Designing a minibinder against a DUF4387 domain-containing protein

The chemical problem at this site is that nonpolar and charged groups share one surface, made mostly of strands with a short helical stretch. A binder has to cover exposed phenylalanine, valine and proline side chains while accommodating the lysines, arginine and aspartate nearby. The structures and outcomes below all come from computation, and none rests on a binding measurement.

The target, a DUF4387 domain-containing protein or one domain of it: MKKVPLVDLAKTIRSKNAGVDHITFDIIFRDREVYEYIKQNQLITKEMVAQIYNISPEKIVLFVYFDPAKAIKFTIRRSKPSGSPGETDVMGAQQYPPLFEISLTLPESLLKEEGGGSKG

The starting binder, 76 residues long: GEEEDEGVTEEELQERRELLLDALDLIPKKYTKKAKREIRNAKSSREQRKILRKLKKKLPEYAKYLNLAMSIIFNQ

In silico complex, binder last:
Amino acid sequence: MKKVPLVDLAKTIRSKNAGVDHITFDIIFRDREVYEYIKQNQLITKEMVAQIYNISPEKIVLFVYFDPAKAIKFTIRRSKPSGSPGETDVMGAQQYPPLFEISLTLPESLLKEEGGGSKG
Amino acid sequence: GEEEDEGVTEEELQERRELLLDALDLIPKKYTKKAKREIRNAKSSREQRKILRKLKKKLPEYAKYLNLAMSIIFNQ
Repeated sequence: MKKVPLVDLAKTIRSKNAGVDHITFDIIFRDREVYEYIKQNQLITKEMVAQIYNISPEKIVLFVYFDPAKAIKFTIRRSKPSGSPGETDVMGAQQYPPLFEISLTLPESLLKEEGGGSKG
Repeated sequence: GEEEDEGVTEEELQERRELLLDALDLIPKKYTKKAKREIRNAKSSREQRKILRKLKKKLPEYAKYLNLAMSIIFNQ
């Protein structure tokens, strides 16, 4: 088992405003086997996201694993509308960096480096 | 490519086509046969979105799922 930053497992981590009161996030994984392991073991949860963003889990109004795209999508209801005075990220595109604090513990067999891969 | 407001390359269009077909496989085939054929033949992401919006109207019990698929695949 090895601890790996989420940012190294995802090909895309992004956020966007969903209306004036919500921010939606996508985490899209590079590898199908890694995605399936994370989903099967629920290594990323609504509660973990709530803790990272320092909000009540009830503020997370959507949290889903979307298998076709190897993706997690979740949506947070914010306390301040987008475009409020003092808000510098009016499109919501800069809200994802707290997700970089996530590290996941994975079997080393799932963490094949390029060119050094073993056969299953 | 980048001349269009979508900026979609042929590779991105094909990737989206494959993702959409995979997404529709999770809906019973009797409801999606025509939509899959249309997706296989679509020549733009605009056509792909139109096909999905039409399917969503026909299948209200799958609307939440189809909205999810569109938001992720088209970055909406």

In the starting model, binder helix 2 faces target Lys11, Pro68 and Ala69. Binder helix 5 lies across target Val64, Phe66, Ala71 and Lys73, and its end and the following loop reach target Arg14 and Lys16. Each variant makes one substitution in the parent, meaning the best design so far, and is compared with it.

Variant 1. Glu15Leu replaces a helix 2 glutamate that forms a salt bridge with target Lys11. The variant ranks far worse, and the parent stays. No reliable binding arrangement emerges, so there are no new contacts to read. Leucine cannot pair with a lysine's charge, which suggests that the salt bridge helps position the binder.

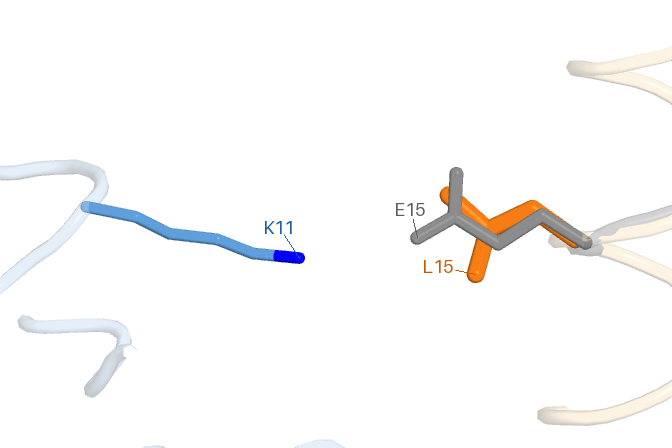
Glu15Leu overlaid on the parent's pose beside target Lys11, with the old side chain gray, the new one orange and target residues blue. Throughout, dashed lines are the polar contacts of just the one model drawn; some don't hold up in repeat predictions, and the text doesn't count them.

Variant 2. Ile72Phe changes a helix 5 residue that touches target Phe66, Ala71 and Lys73 and makes a backbone hydrogen bond to target Arg14. It comes out far behind in the prediction and is dropped. The complex can no longer be modelled with confidence. Both side chains are hydrophobic, so shape is the likely trouble: a rigid ring may not fit where branched isoleucine does.

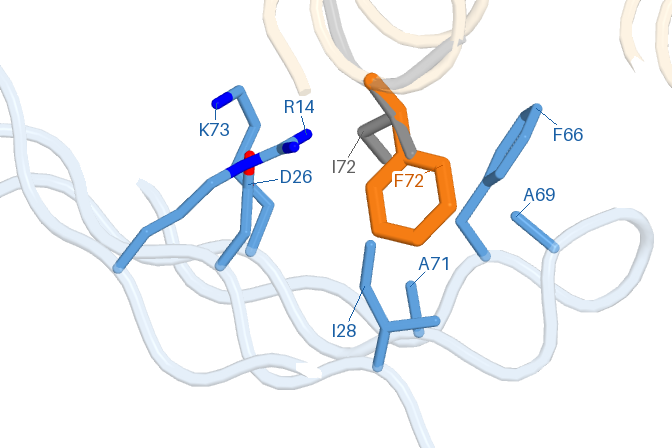
Ile72Phe overlaid on the parent's pose, with target residues including Arg14, Phe66, Ala71 and Lys73.

Variant 3. Glu15Trp puts a large aromatic residue in place of the salt-bridge partner of target Lys11. This ranks worse and is not kept. The tryptophan lies against target Lys11 and Ile28, and binder Ile72 also reaches Ile28. New salt bridges link binder Glu12 to target Lys11 and binder Asp22 to target Arg32. These contacts may partly make up for the missing glutamate, which would explain a smaller penalty than with leucine.

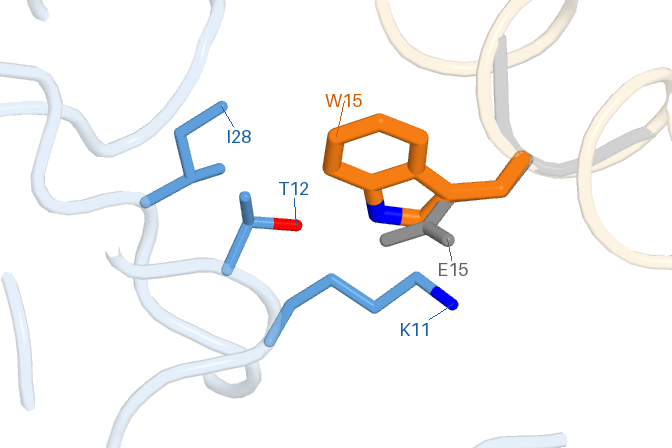
Glu15Trp with the old binder overlaid on the new pose, near target Lys11, Thr12 and Ile28.

Variant 4. Asn75Asp alters a loop residue that rests against target Arg14, hydrogen-bonds to it, and makes a backbone hydrogen bond to target Lys16. The prediction is about level with the parent, so asparagine stays. Aspartate forms a salt bridge with Arg14, but it also sits close to the like charge of target Asp26 and no longer shows the Lys16 bond. The gain and the costs plausibly cancel.

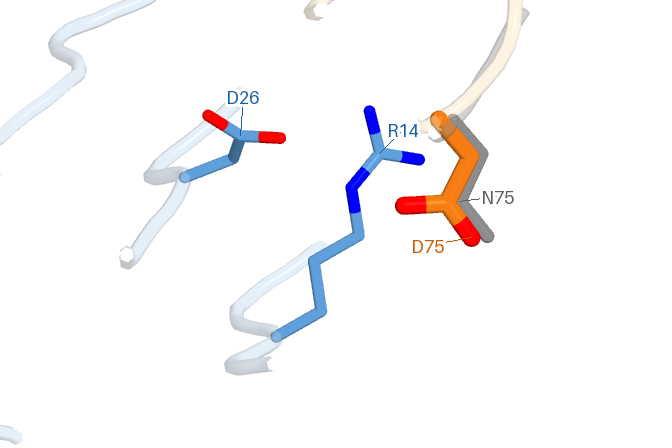
Asn75Asp with target Arg14 and Asp26.

Variant 5. Glu15Ala trims the glutamate that pairs with target Lys11 down to a methyl group. It underperforms badly in silico and is discarded. The model finds no dependable placement for the binder. Alanine is too small to cause crowding, so taken with leucine and tryptophan, this points to the loss of the charge pair as the shared problem.

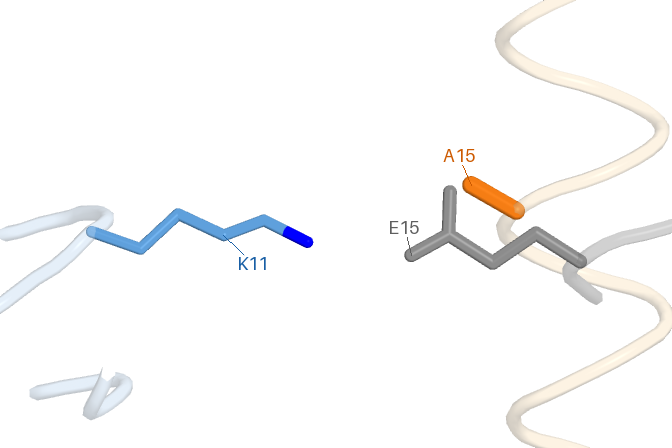
Glu15Ala beside target Lys11.

Variant 6. Leu68Trp enlarges a helix 5 residue in contact with target Val64, Phe66 and Lys73. The result ranks far worse, leaving the parent in place. How this variant would sit on the target is uncertain. Strands offer a fairly firm surface, and an indole may be too bulky to lie between them and the helix.

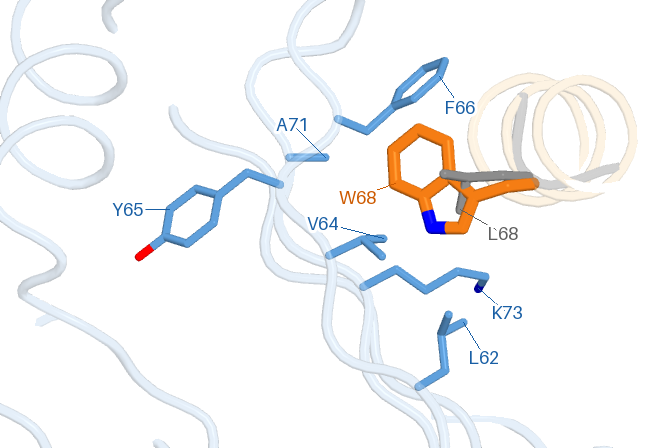
Leu68Trp overlaid on the parent's pose, with target residues including Val64, Phe66 and Lys73.

Variant 7. Leu68Phe puts a smaller aromatic ring in place of the same leucine, next to target Val64, Phe66 and Lys73. It also falls far behind in the prediction and is set aside. Again no trustworthy complex appears. With both rings faring so poorly, the likely reading is that this patch suits leucine's size and flexibility, and that hydrophobicity alone is insufficient.

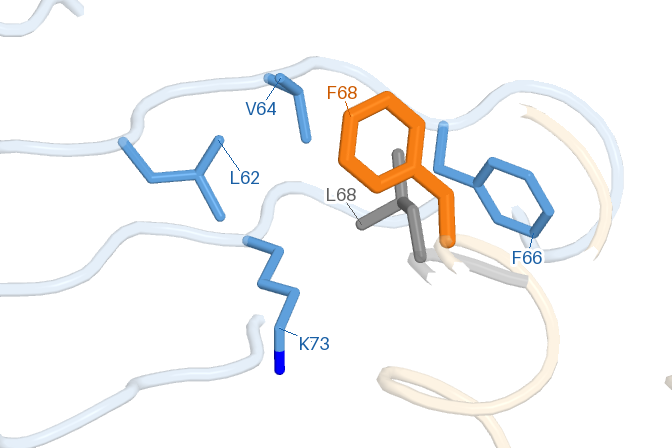
Leu68Phe with target Leu62, Val64, Phe66 and Lys73.

Variant 8. Asp22Ala removes a helix 2 carboxylate that lies against target Pro68. The variant outperforms the parent in silico and becomes the new parent. Alanine only grazes Pro68, so added contact does not explain the gain. Proline offers no partner for a charge, and removing the acid may spare the cost of stripping water from it. Alanine also favors a helix more than aspartate does.

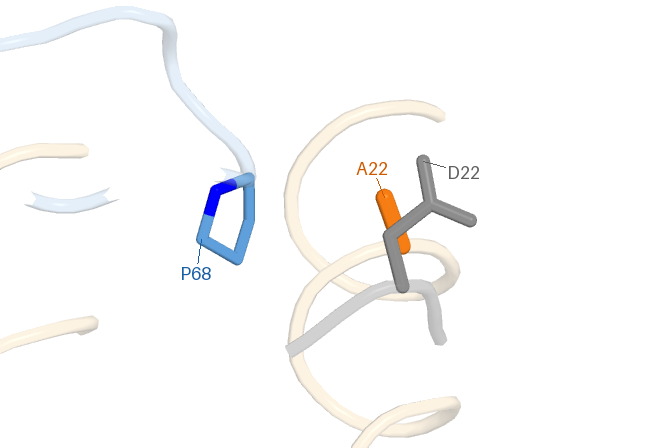
Asp22Ala next to target Pro68.

Variant 9. Leu19Thr shortens a helix 2 residue that touches target Ala69. It comes out ahead in the prediction and is carried forward together with Asp22Ala. Threonine contacts both Pro68 and Ala69 of the target, and binder Ala22 now rests properly against Pro68. A shorter side chain probably lets helix 2 settle closer to this part of the target.

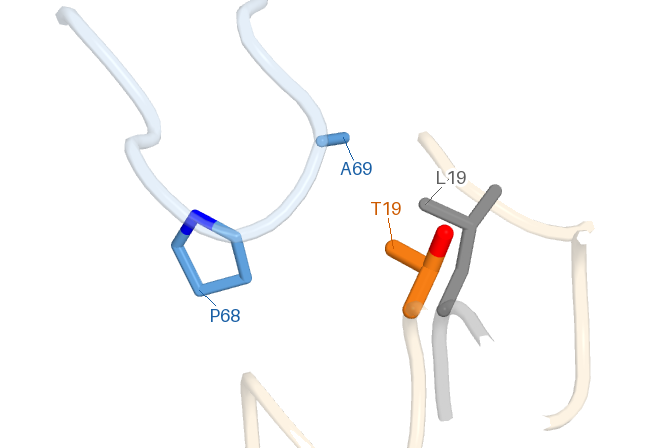
Leu19Thr with target Pro68 and Ala69.

Variant 10. Asn75Arg puts a long, positive side chain in place of the loop asparagine that hydrogen-bonds to target Arg14 and Lys16. It ranks worse, and the parent is retained. The arginine still touches Arg14, but both hydrogen bonds are gone. Their loss is a likely cause, and unlike aspartate, arginine cannot compensate by pairing with these basic residues.

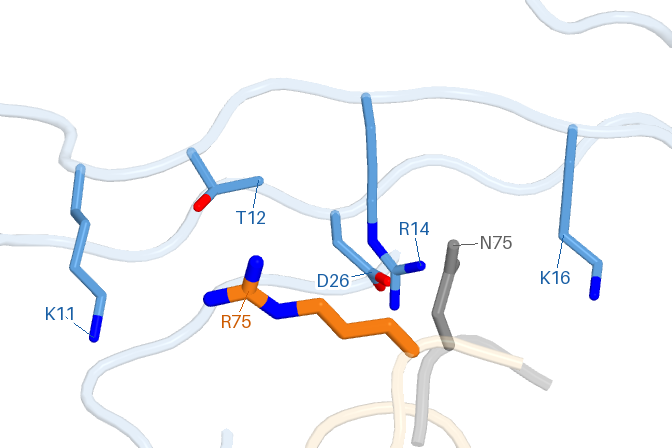
Arg replacing Asn at binder position 75, with target residues including Arg14, Lys16 and Asp26.

Variant 11. Ala69Phe adds a ring to the binder's helix 5, where alanine meets target Phe66. This variant ranks far worse and goes no further. The new ring still contacts Phe66. Binder Leu68 regains a contact with target Lys73 and binder Ser71 hydrogen-bonds to that lysine, while binder Asn75 loses its backbone bond to target Lys16. The added bulk seems to shift the helix, though these changes only partly account for so large a drop.

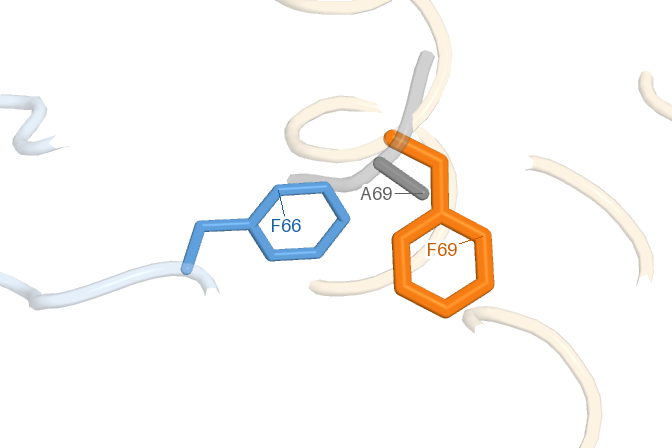
Ala69Phe beside target Phe66.

Variant 12. Gln76Asp changes the binder's last residue, which only brushes target Lys16. The ranking hardly moves, so glutamine is kept. Aspartate is just as marginal a contact and forms no salt bridge. A chain end is often mobile and surrounded by water, which may be why an opposite charge near the lysine earns nothing.

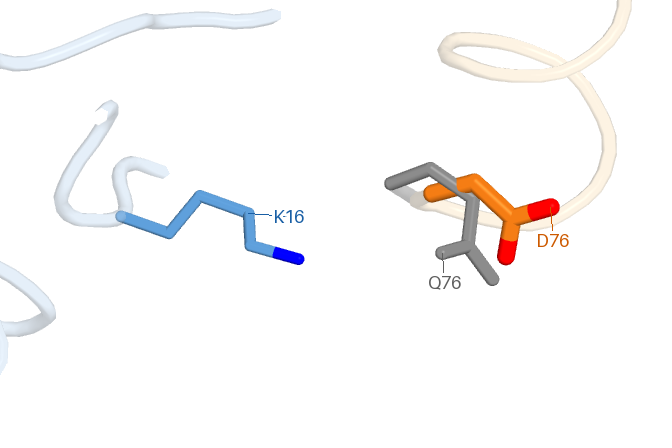
Gln76Asp near target Lys16.

Variant 13. Leu26Glu introduces a charge on helix 2 where leucine leans on target Pro68. It performs about the same in silico, and the parent is unchanged. Glutamate makes only slight contact with the proline. This position probably lies at the rim of the interface, where a carboxylate can stay in water and the leucine contact is worth little.

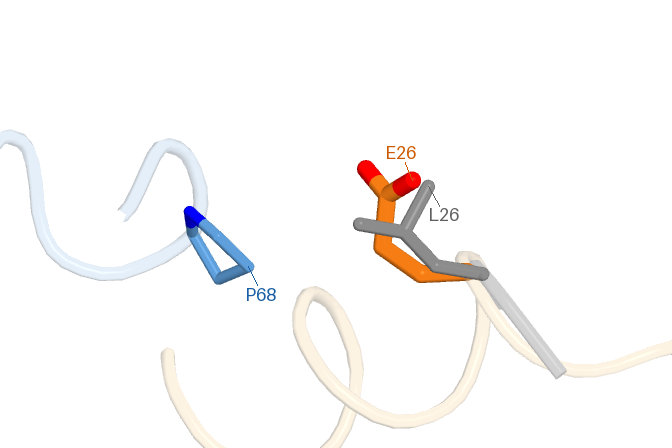
Leu26Glu next to target Pro68.

Variant 14. Ser71Val replaces a helix 5 serine that lies just within reach of target Arg14, Asp26 and Lys73. The variant comes out far behind in the prediction and is not adopted. Valine makes firmer contact with Lys73, so the contacts alone do not explain the result. One possibility is that a branched, nonpolar group crowds these charged residues and displaces water without offering a hydroxyl in return.

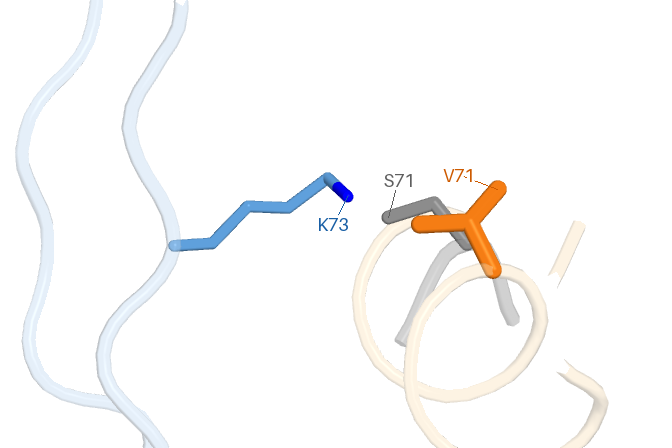
Ser71Val beside target Lys73.

Variant 15. Ile72Tyr swaps out the isoleucine that, in the current parent, touches target Phe66 and Lys73 and keeps its backbone hydrogen bond to target Arg14. It underperforms by a wide margin in silico, so isoleucine remains. As with phenylalanine, the binder's position becomes uncertain. Adding a hydroxyl does not rescue the ring, which supports the idea that space here is limited.

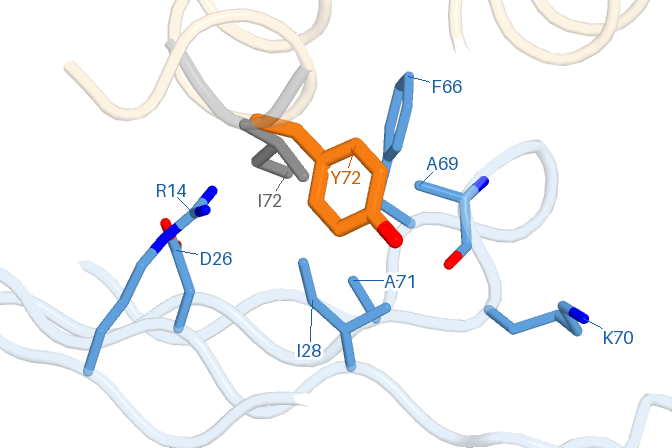
Ile72Tyr overlaid on the parent's pose, with target residues including Arg14, Asp26, Phe66 and Ala71.

Variant 16. Ala22Ser adds a hydroxyl to the small helix 2 residue resting against target Pro68. The two designs rank about equally, and alanine stays. Serine keeps the proline contact. Since serine is polar and a weaker helix former, the earlier gain over aspartate may owe more to being small and uncharged than to anything unique to alanine.

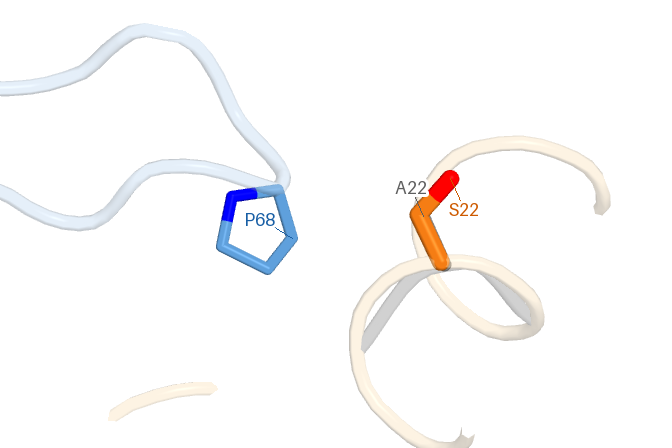
Ala22Ser next to target Pro68.

Variant 17. Thr19Asp places an acid where threonine contacts target Pro68 and Ala69. It ranks far worse and is rejected. The prediction no longer settles on a credible complex. Aspartate is about the size of threonine, so charge is the likelier culprit: leucine and threonine are both neutral, whereas a carboxylate would face a nonpolar patch with nothing to pair with.

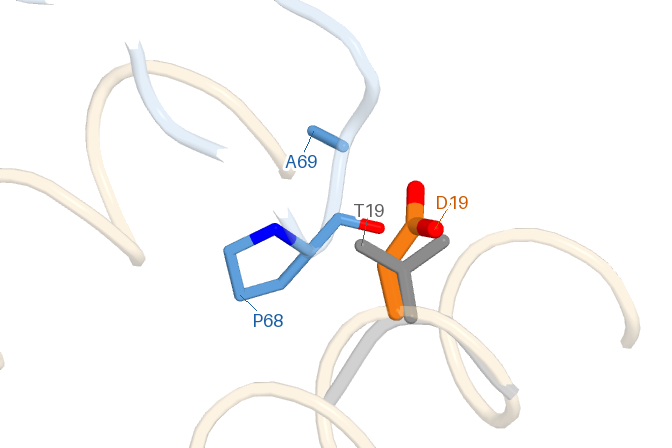
Thr19Asp overlaid on the parent's pose, with target Pro68 and Ala69.

Variant 18. Ala23Phe enlarges another helix 2 residue that contacts target Pro68. This one comes out behind in the prediction, and the parent holds. The ring touches target Phe66 as well as Pro68, and binder Leu68 picks up target Lys73, but binder Tyr65 loses its contact with Phe66. The new ring appears to compete with the tyrosine for the same surface.

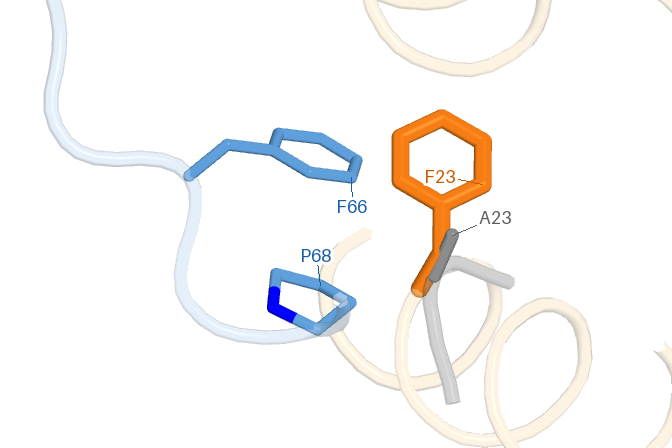
Ala23Phe with target Phe66 and Pro68.

Variant 19. Leu26Gln puts a neutral amide in place of the helix 2 leucine that touches target Pro68. There is little change in the ranking, so leucine is retained. Glutamine, like glutamate, only skims the proline. The similar results for nonpolar, charged and neutral polar side chains suggest a tolerant edge position.

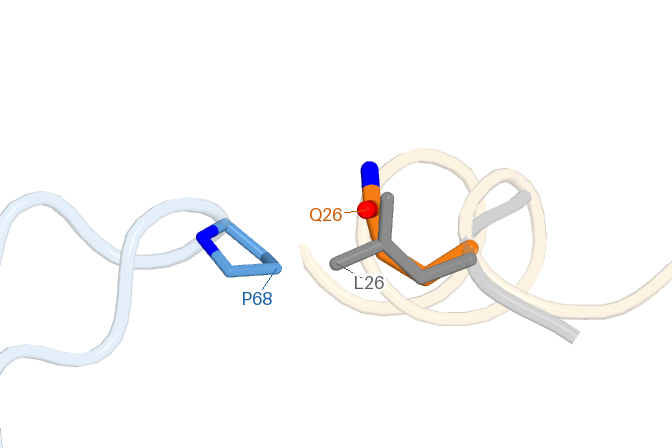
Leu26Gln next to target Pro68.

The best design overall is the one from variant 9, carrying Asp22Ala and Leu19Thr. It ranks far better than the start, and its interface is predicted with confidence.

The final sequence: GEEEDEGVTEEELQERRETLLAALDLIPKKYTKKAKREIRNAKSSREQRKILRKLKKKLPEYAKYLNLAMSIIFNQ

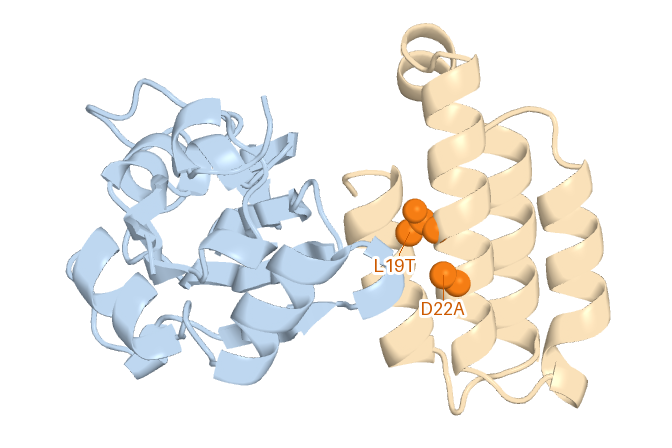
The final complex, with the target pale blue, the binder pale orange and the side chains that differ from the start as orange spheres.

For this target, the predictions favor a close fit of modest side chains, with polar partners for the basic residues. On binder helix 2, that means Glu15 paired with target Lys11, and small, uncharged residues facing target Pro68 and Ala69: threonine at 19, alanine or serine at 22, and alanine at 23. Aspartate at 19 or 22 is disfavored, while binder position 26 accepts polar replacements.

On helix 5, binder Tyr65, Leu68, Ala69 and Ile72 gather around target Phe66, although Tyr65 itself is never varied. The predictions favor aliphatic side chains at 68 and 72, alanine at 69, and serine over valine at 71. In the loop, binder position 75 does best with asparagine or aspartate to engage target Arg14, and position 76 appears to matter little. The main things to avoid are losing the charge pair with target Lys11, pressing an acid against the target's nonpolar patch, placing arginine at binder position 75, and introducing aromatic rings at binder positions 23, 68, 69 or 72.